Nanobody mutations against a Gemella Asp23/Gls24 protein

The target is the Asp23/Gls24 family envelope stress response protein from Gemella.

Target sequence: MENKKLGTVEINPHALTVIANIATTEVEGVSKLLGKKIYSKGVDLEFSGEELIIDVYCNLKSGFSVTKVARKIQENVKNSIFNMTEINTKSVNVNILGIDF

Starting nanobody, numbered sequentially rather than by an antibody scheme: EVQLLESGGGEVQPGGSLRLSCAASGFTGKILLSSWYRQAPGKQREWVSVIARKDPIGYAESVKGRFTISRDNAKNTLYLQMSSLRAEDTAVYYCAKLWKDGGRYYEYWGQGTLVTVKP

A model of the two together, with the target as the first chain:
Amino acid sequence: MENKKLGTVEINPHALTVIANIATTEVEGVSKLLGKKIYSKGVDLEFSGEELIIDVYCNLKSGFSVTKVARKIQENVKNSIFNMTEINTKSVNVNILGIDF
Amino acid sequence: EVQLLESGGGEVQPGGSLRLSCAASGFTGKILLSSWYRQAPGKQREWVSVIARKDPIGYAESVKGRFTISRDNAKNTLYLQMSSLRAEDTAVYYCAKLWKDGGRYYEYWGQGTLVTVKP
Repeated sequence: MENKKLGTVEINPHALTVIANIATTEVEGVSKLLGKKIYSKGVDLEFSGEELIIDVYCNLKSGFSVTKVARKIQENVKNSIFNMTEINTKSVNVNILGIDF
Repeated sequence: EVQLLESGGGEVQPGGSLRLSCAASGFTGKILLSSWYRQAPGKQREWVSVIARKDPIGYAESVKGRFTISRDNAKNTLYLQMSSLRAEDTAVYYCAKLWKDGGRYYEYWGQGTLVTVKP
């Protein structure tokens, strides 16, 4: 649903999903984002009050440490959101669905 | 009342240039992000560019080097300078703003302006 809405804590601002998407794909070892929603394409946001929670869903490239890549994703997403918006992210949940060769 | 009004769309030949404007009014809080999106016929809306309040700028890979986002804070106006236009740039272009007011975050969208690049 793309027609535009005035944002509240109950909706996903498009700008934040774009930032999170880019920040995830920038990390070395990430193959692609995966998701059911075309707009978010592997990123879900939730505001619980003022707390931002982000879920990313991705495949990794073979040859990279799952744990190290996941940590870099968490750091880069949190830092990118903060640098662009000054919003602190409570958590970034990294869901690795597979390995791409 | 919050309003975003896009203008500057039109027909242009390949290789041409256009400047889109998005005039904003009625915002009572802090604007955090200003963005351009576009939607081509039969396709999903896609992100084009963003400018943050403290000056980080981002571009979609397909427009890097050809499009420039900027703003004039005195006029509350966001711009998208488009150069080296191609047929695949044909779309309705939308501005959107994320802002914070009263401890809440809002995202507001304009109605769009049509850019047509003749093949």

All structures and binding outcomes here are computational predictions, and none has been measured.

1. The double mutant Y105M, Y106R is predicted to be very harmful relative to the starting nanobody, which remains the current lead. Both residues lie in the binding loop CDR3, where Y105 rests against target F47 and I87 and Y106 has no consistent partner. The mutant cannot be placed reliably on the target. Loss of the aromatic ring at 105 is a plausible cause, but this pair does not separate the two mutations.

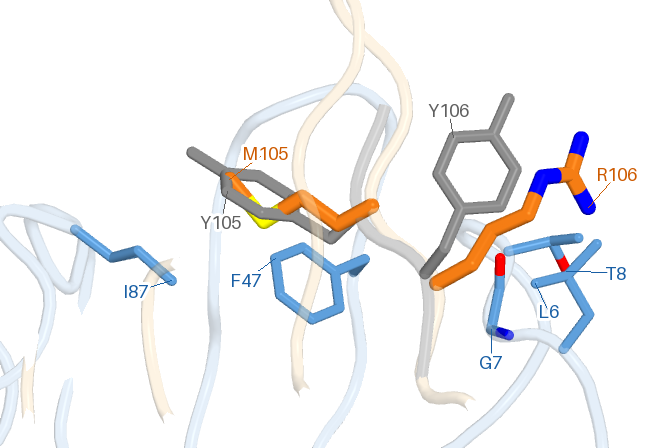
Y105M and Y106R beside target L6, G7, T8, F47 and I87, with old side chains in gray, new ones in orange and target residues in blue. Dashes in these pictures mark polar contacts in a single prediction; the description keeps to bonds found in a majority of the models.

2. A52L, in CDR2, is also predicted to be very harmful. The small methyl side chain of A52 lies against target M84, whereas the leucine mutant has no dependable binding mode. Leucine is chemically compatible with methionine, so the likelier problem is size: the alanine may already fill the available room.

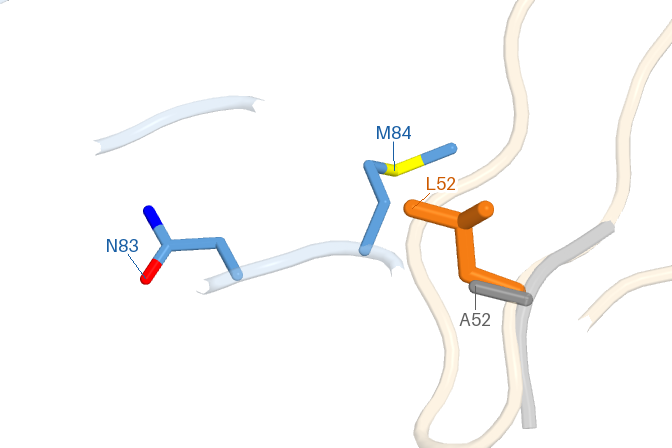
A52L overlaid on the current lead's pose, with target N83 and M84.

3. Combining L32T in CDR1 with R104M in CDR3 is predicted to be harmful. L32 touches target I87, R104 makes no lasting contact, and the mutant's placement is uncertain. A shorter, more polar threonine may cover the isoleucine less well, although R104M could also contribute.

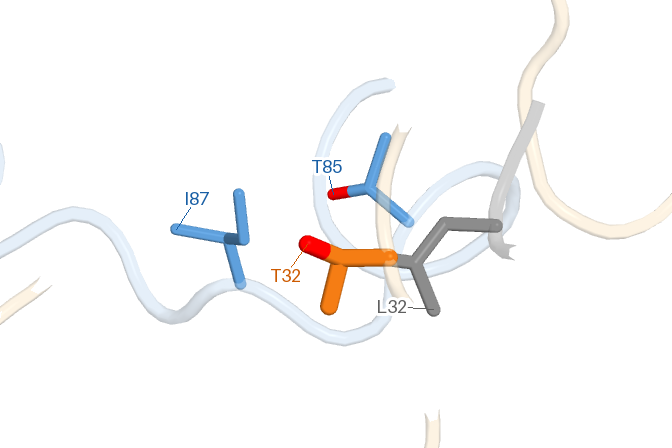
L32T with target T85 and I87.

4. The prediction for E107M, in CDR3, is that it is very harmful. E107 sits against target P13 and H14 and forms hydrogen bonds to the backbone of H14 and A15, as well as to the H14 side chain. This is the start of a target helix, where exposed backbone NH groups generally welcome a carboxylate. Methionine has no comparable acceptor, which may explain why no convincing complex emerges.

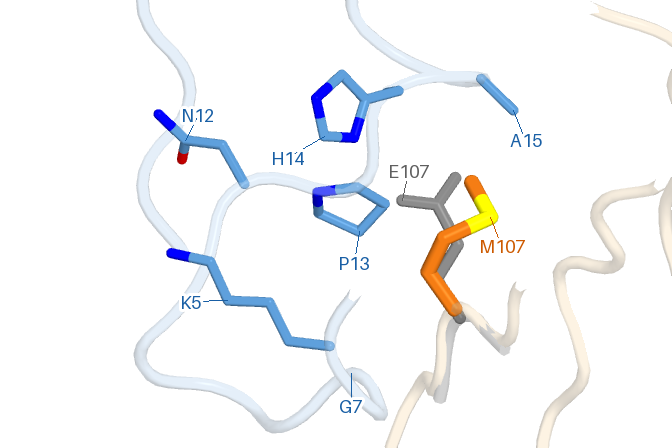
E107M overlaid on the current lead's pose, with target K5, G7, N12, P13, H14 and A15.

5. In CDR1, L33Y is predicted to be very harmful. The leucine nestles among target I19, M84 and T85, a largely nonpolar patch on helices. With tyrosine, the nanobody's position on the target is unresolved. The larger, rigid ring and its hydroxyl probably fit poorly in a space suited to leucine.

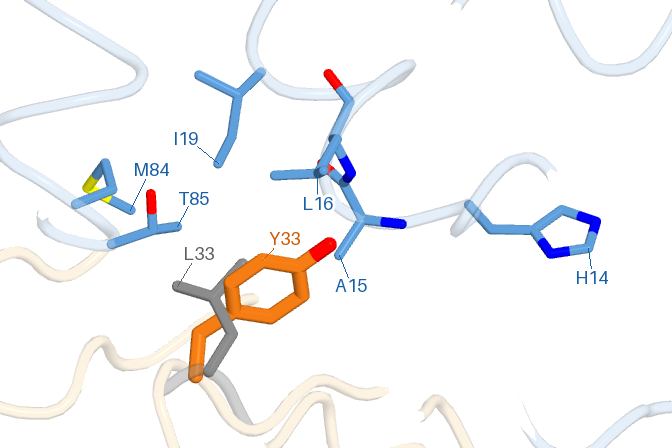
L33Y overlaid on the current lead's pose, with target H14, A15, L16, I19, M84 and T85.

6. E107N is predicted to be very harmful as well. No reliable pose remains to show the hydrogen bonds to target H14 and A15. Asparagine can form such bonds, but it is shorter than glutamate and uncharged. Polarity alone therefore seems insufficient, and reach, negative charge or both may matter.

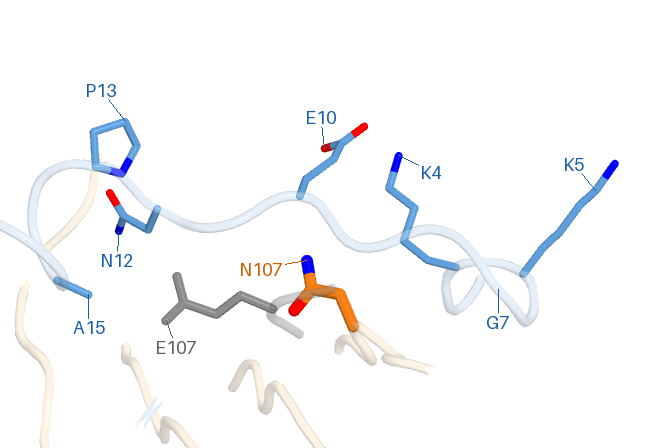
E107N with target K4, K5, G7, E10, N12, P13 and A15.

7. The CDR3 mutation Y105F is predicted to be harmful. Phenylalanine retains the ring that meets target F47 and I87, yet the mutant's binding mode is uncertain. This suggests a role for the tyrosine hydroxyl, although the current lead's contacts show no hydrogen bond to explain it.

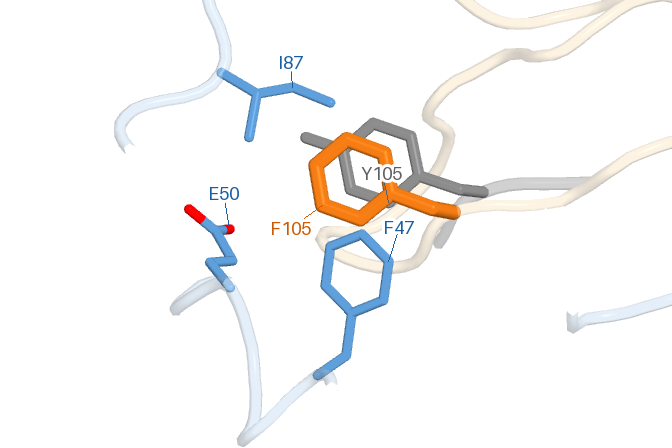
Y105F with target F47, E50 and I87.

8. P56K, in CDR2, is predicted to be helpful, and this mutant becomes the current lead. Proline and lysine both lie against target M84, while binder L33 loses its contact with target I19. The hydrocarbon portion of lysine can cover a methionine, and removing proline may relax the loop, but the contacts do not clearly account for the gain.

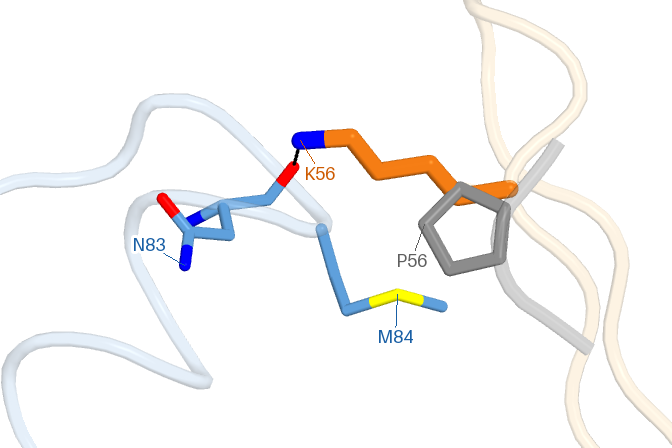
P56K with target N83 and M84.

9. Added to the P56K design, Y106L in CDR3 is predicted to be harmless, with no clear gain, and is not kept. In the current lead Y106 touches target V9, and leucine does the same. Binder L33 also picks up target A15 and I19. Either side chain appears able to supply the nonpolar surface for this valine.

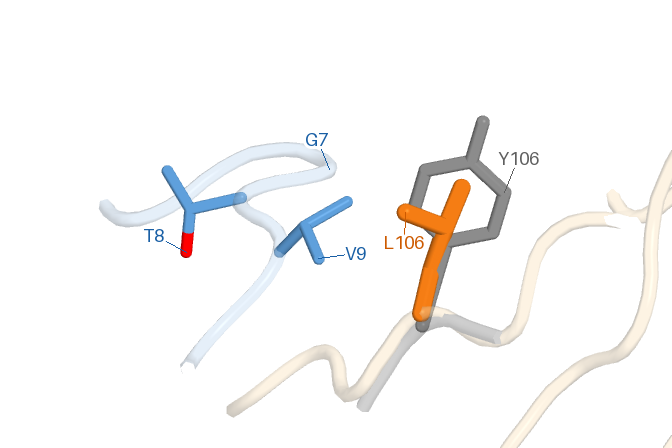
Y106L with target G7, T8 and V9.

10. On its own, Y105M is predicted to be very harmful. Y105 lies against target F47, E50 and I87 in the current lead, while the methionine mutant finds no well-defined pose. A flexible nonpolar chain seems a poor substitute for the flat phenol group. This mutation could thus be enough to explain mutant 1, though that was made without P56K.

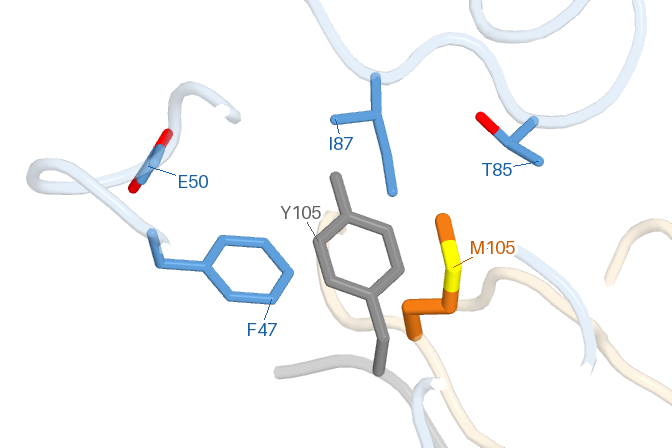
Y105M with target F47, E50, T85 and I87.

11. For L33D, the predicted effect is very harmful. L33 contacts target M84 and T85 in the current lead, and the aspartate mutant yields no trustworthy complex. The mutation probably removes hydrophobic packing and puts a charge where it would be costly to shield from water.

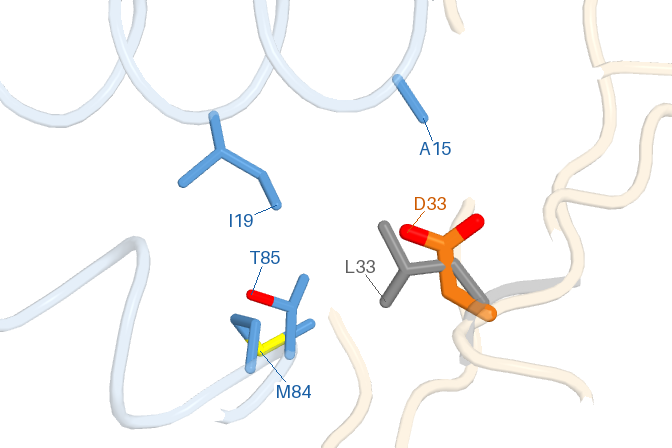
L33D overlaid on the current lead's pose, with target A15, I19, M84 and T85.

12. L33E is likewise predicted to be very harmful. Again the leucine's packing with target M84 and T85 gives way to an uncertain arrangement. Glutamate's extra methylene offers no rescue, and together with the tyrosine and aspartate mutants this points to a need for a nonpolar side chain of moderate size.

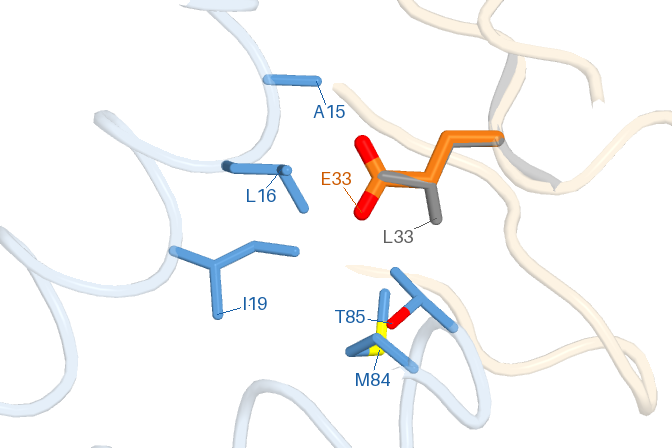
L33E overlaid on the current lead's pose, with target A15, L16, I19, M84 and T85.

13. Together, K30Y in CDR1 and Y105H in CDR3 are predicted to be very harmful. K30 only grazes target E86, whereas Y105 engages target F47, E50 and I87. The mutant cannot be positioned with confidence. The smaller, more polar histidine ring is the likelier cause given the other mutations at 105, but K30Y is not tested alone.

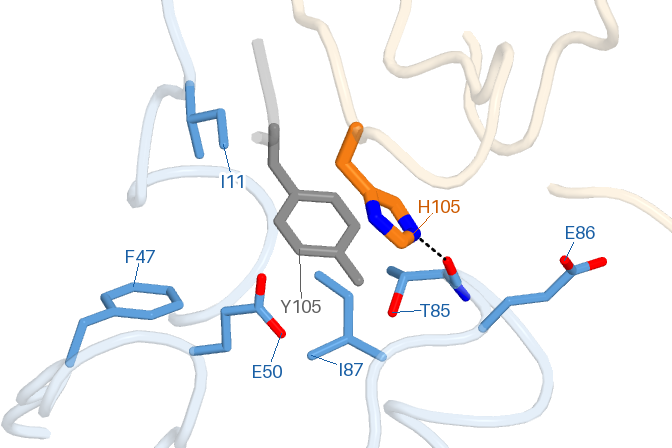
Y105H with target I11, F47, E50, T85, E86 and I87.

14. E107K is predicted to be very harmful. Glutamate accepts hydrogen bonds from the backbone of target H14 and A15, and the lysine mutant has no settled binding mode. A positively charged donor is presumably ill suited to the start of this helix. Like methionine and asparagine, lysine lacks the carboxylate that the site appears to prefer.

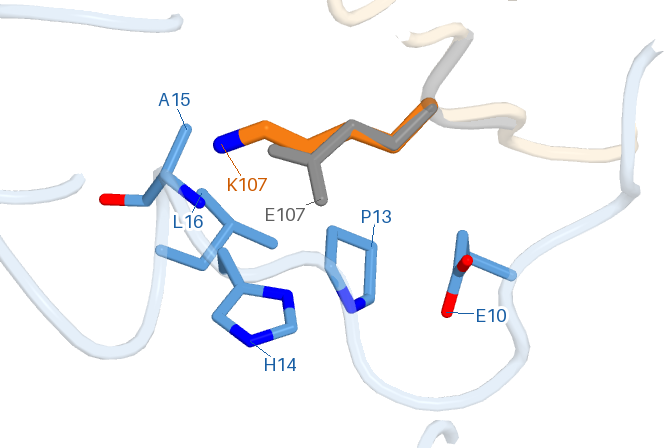
E107K overlaid on the current lead's pose, with target E10, P13, H14, A15 and L16.

15. The CDR2 pair K54N and D55G is predicted to be helpful, and both join P56K in the current lead. K54 forms a salt bridge with target E86, whereas N54 makes a hydrogen bond to the backbone of target N83. Neither residue at 55 has a steady partner. The nanobody also shifts: its L33 gains target A15 and I19 and its R104 gains target T8, while its Y106 and Y108 leave target V9 and G7, respectively. Glycine may let the loop bend to present the asparagine, but neither mutation can be credited alone.

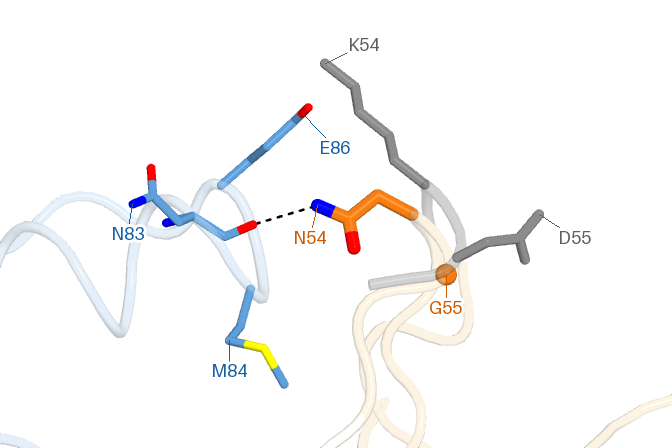
K54N and D55G with target N83, M84 and E86.

16. G58L, also in CDR2, is predicted to be helpful and is carried into the current lead. Glycine makes no consistent contact, but leucine reaches target M84, which binder L33 no longer touches. The gain plausibly comes from added hydrophobic cover for the methionine. The contrast with A52L suggests that there is room for leucine at 58 that is lacking at 52.

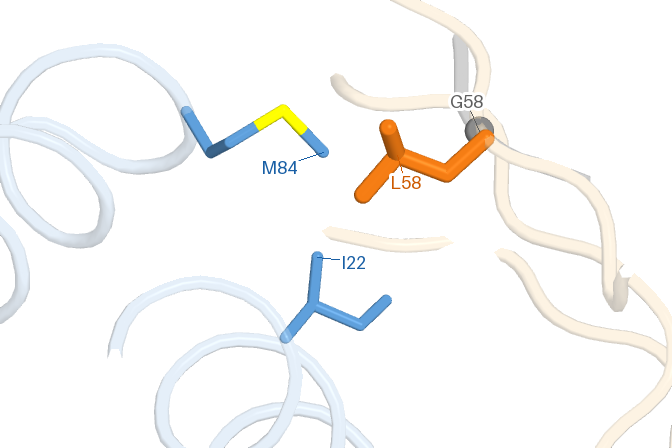
G58L with target I22 and M84.

17. In this new background, Y106L is predicted to be harmless but offers no clear advantage, so tyrosine stays. Y106 now rests on target G7 and T8, while leucine merely brushes target V9. Elsewhere, binder L33 regains target M84 and binder L98 gains target P13. These adjustments may offset the lost packing, or position 106 may simply contribute little.

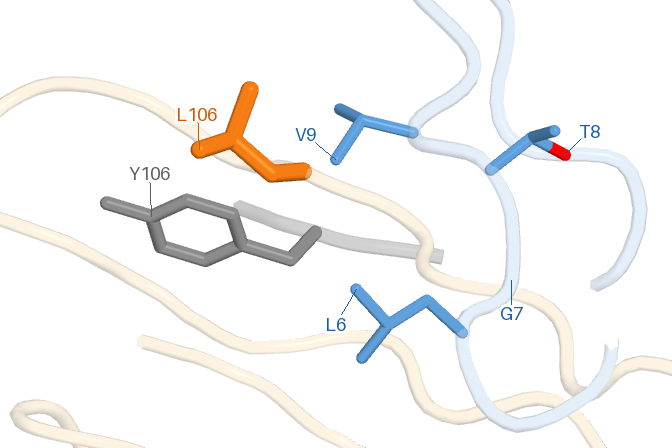
Y106L with target L6, G7, T8 and V9.

The best design carries K54N, D55G, P56K and G58L. It is predicted to bind far better than the starting nanobody, and its interface is modelled with confidence.

Final sequence: EVQLLESGGGEVQPGGSLRLSCAASGFTGKILLSSWYRQAPGKQREWVSVIARNGKILYAESVKGRFTISRDNAKNTLYLQMSSLRAEDTAVYYCAKLWKDGGRYYEYWGQGTLVTVKP

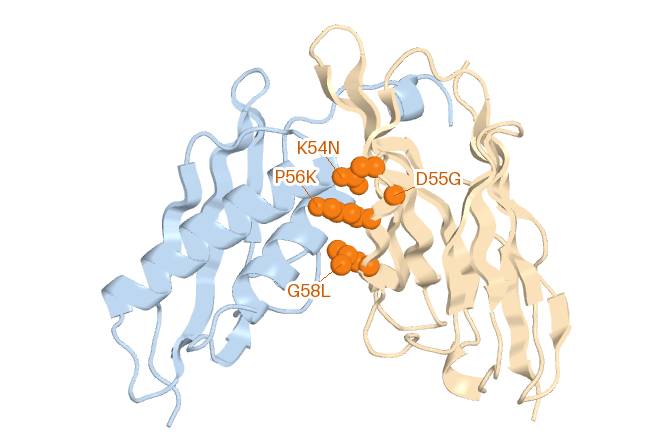
The whole final complex, with the target in pale blue, the nanobody in pale orange and the side chains that differ from the start as orange spheres.

Against this target, the predictions favor keeping three binder residues in particular. E107 offers a carboxylate to the backbone of target H14 and A15, Y105 sets a phenol ring against target F47, E50 and I87, and L33 fits a medium-sized aliphatic side chain among target A15, I19 and T85. Binder L32, on target I87, may also matter, though the evidence comes from a double mutant. Framework Y37, W47 and W109 line the target helix from H14 to I22, but no mutant tests them.

In CDR2, the predictions favor surrounding target M84 with a small A52, the long chain of K56 and a hydrophobic L58, together with the N54 and G55 pair, whose asparagine bonds to the backbone of target N83. In CDR3, position 106 accepts tyrosine or leucine. The predictions disfavor added bulk at 52, an acidic residue or a large ring at 33, loss of the ring or hydroxyl at 105, and loss of the carboxylate at 107.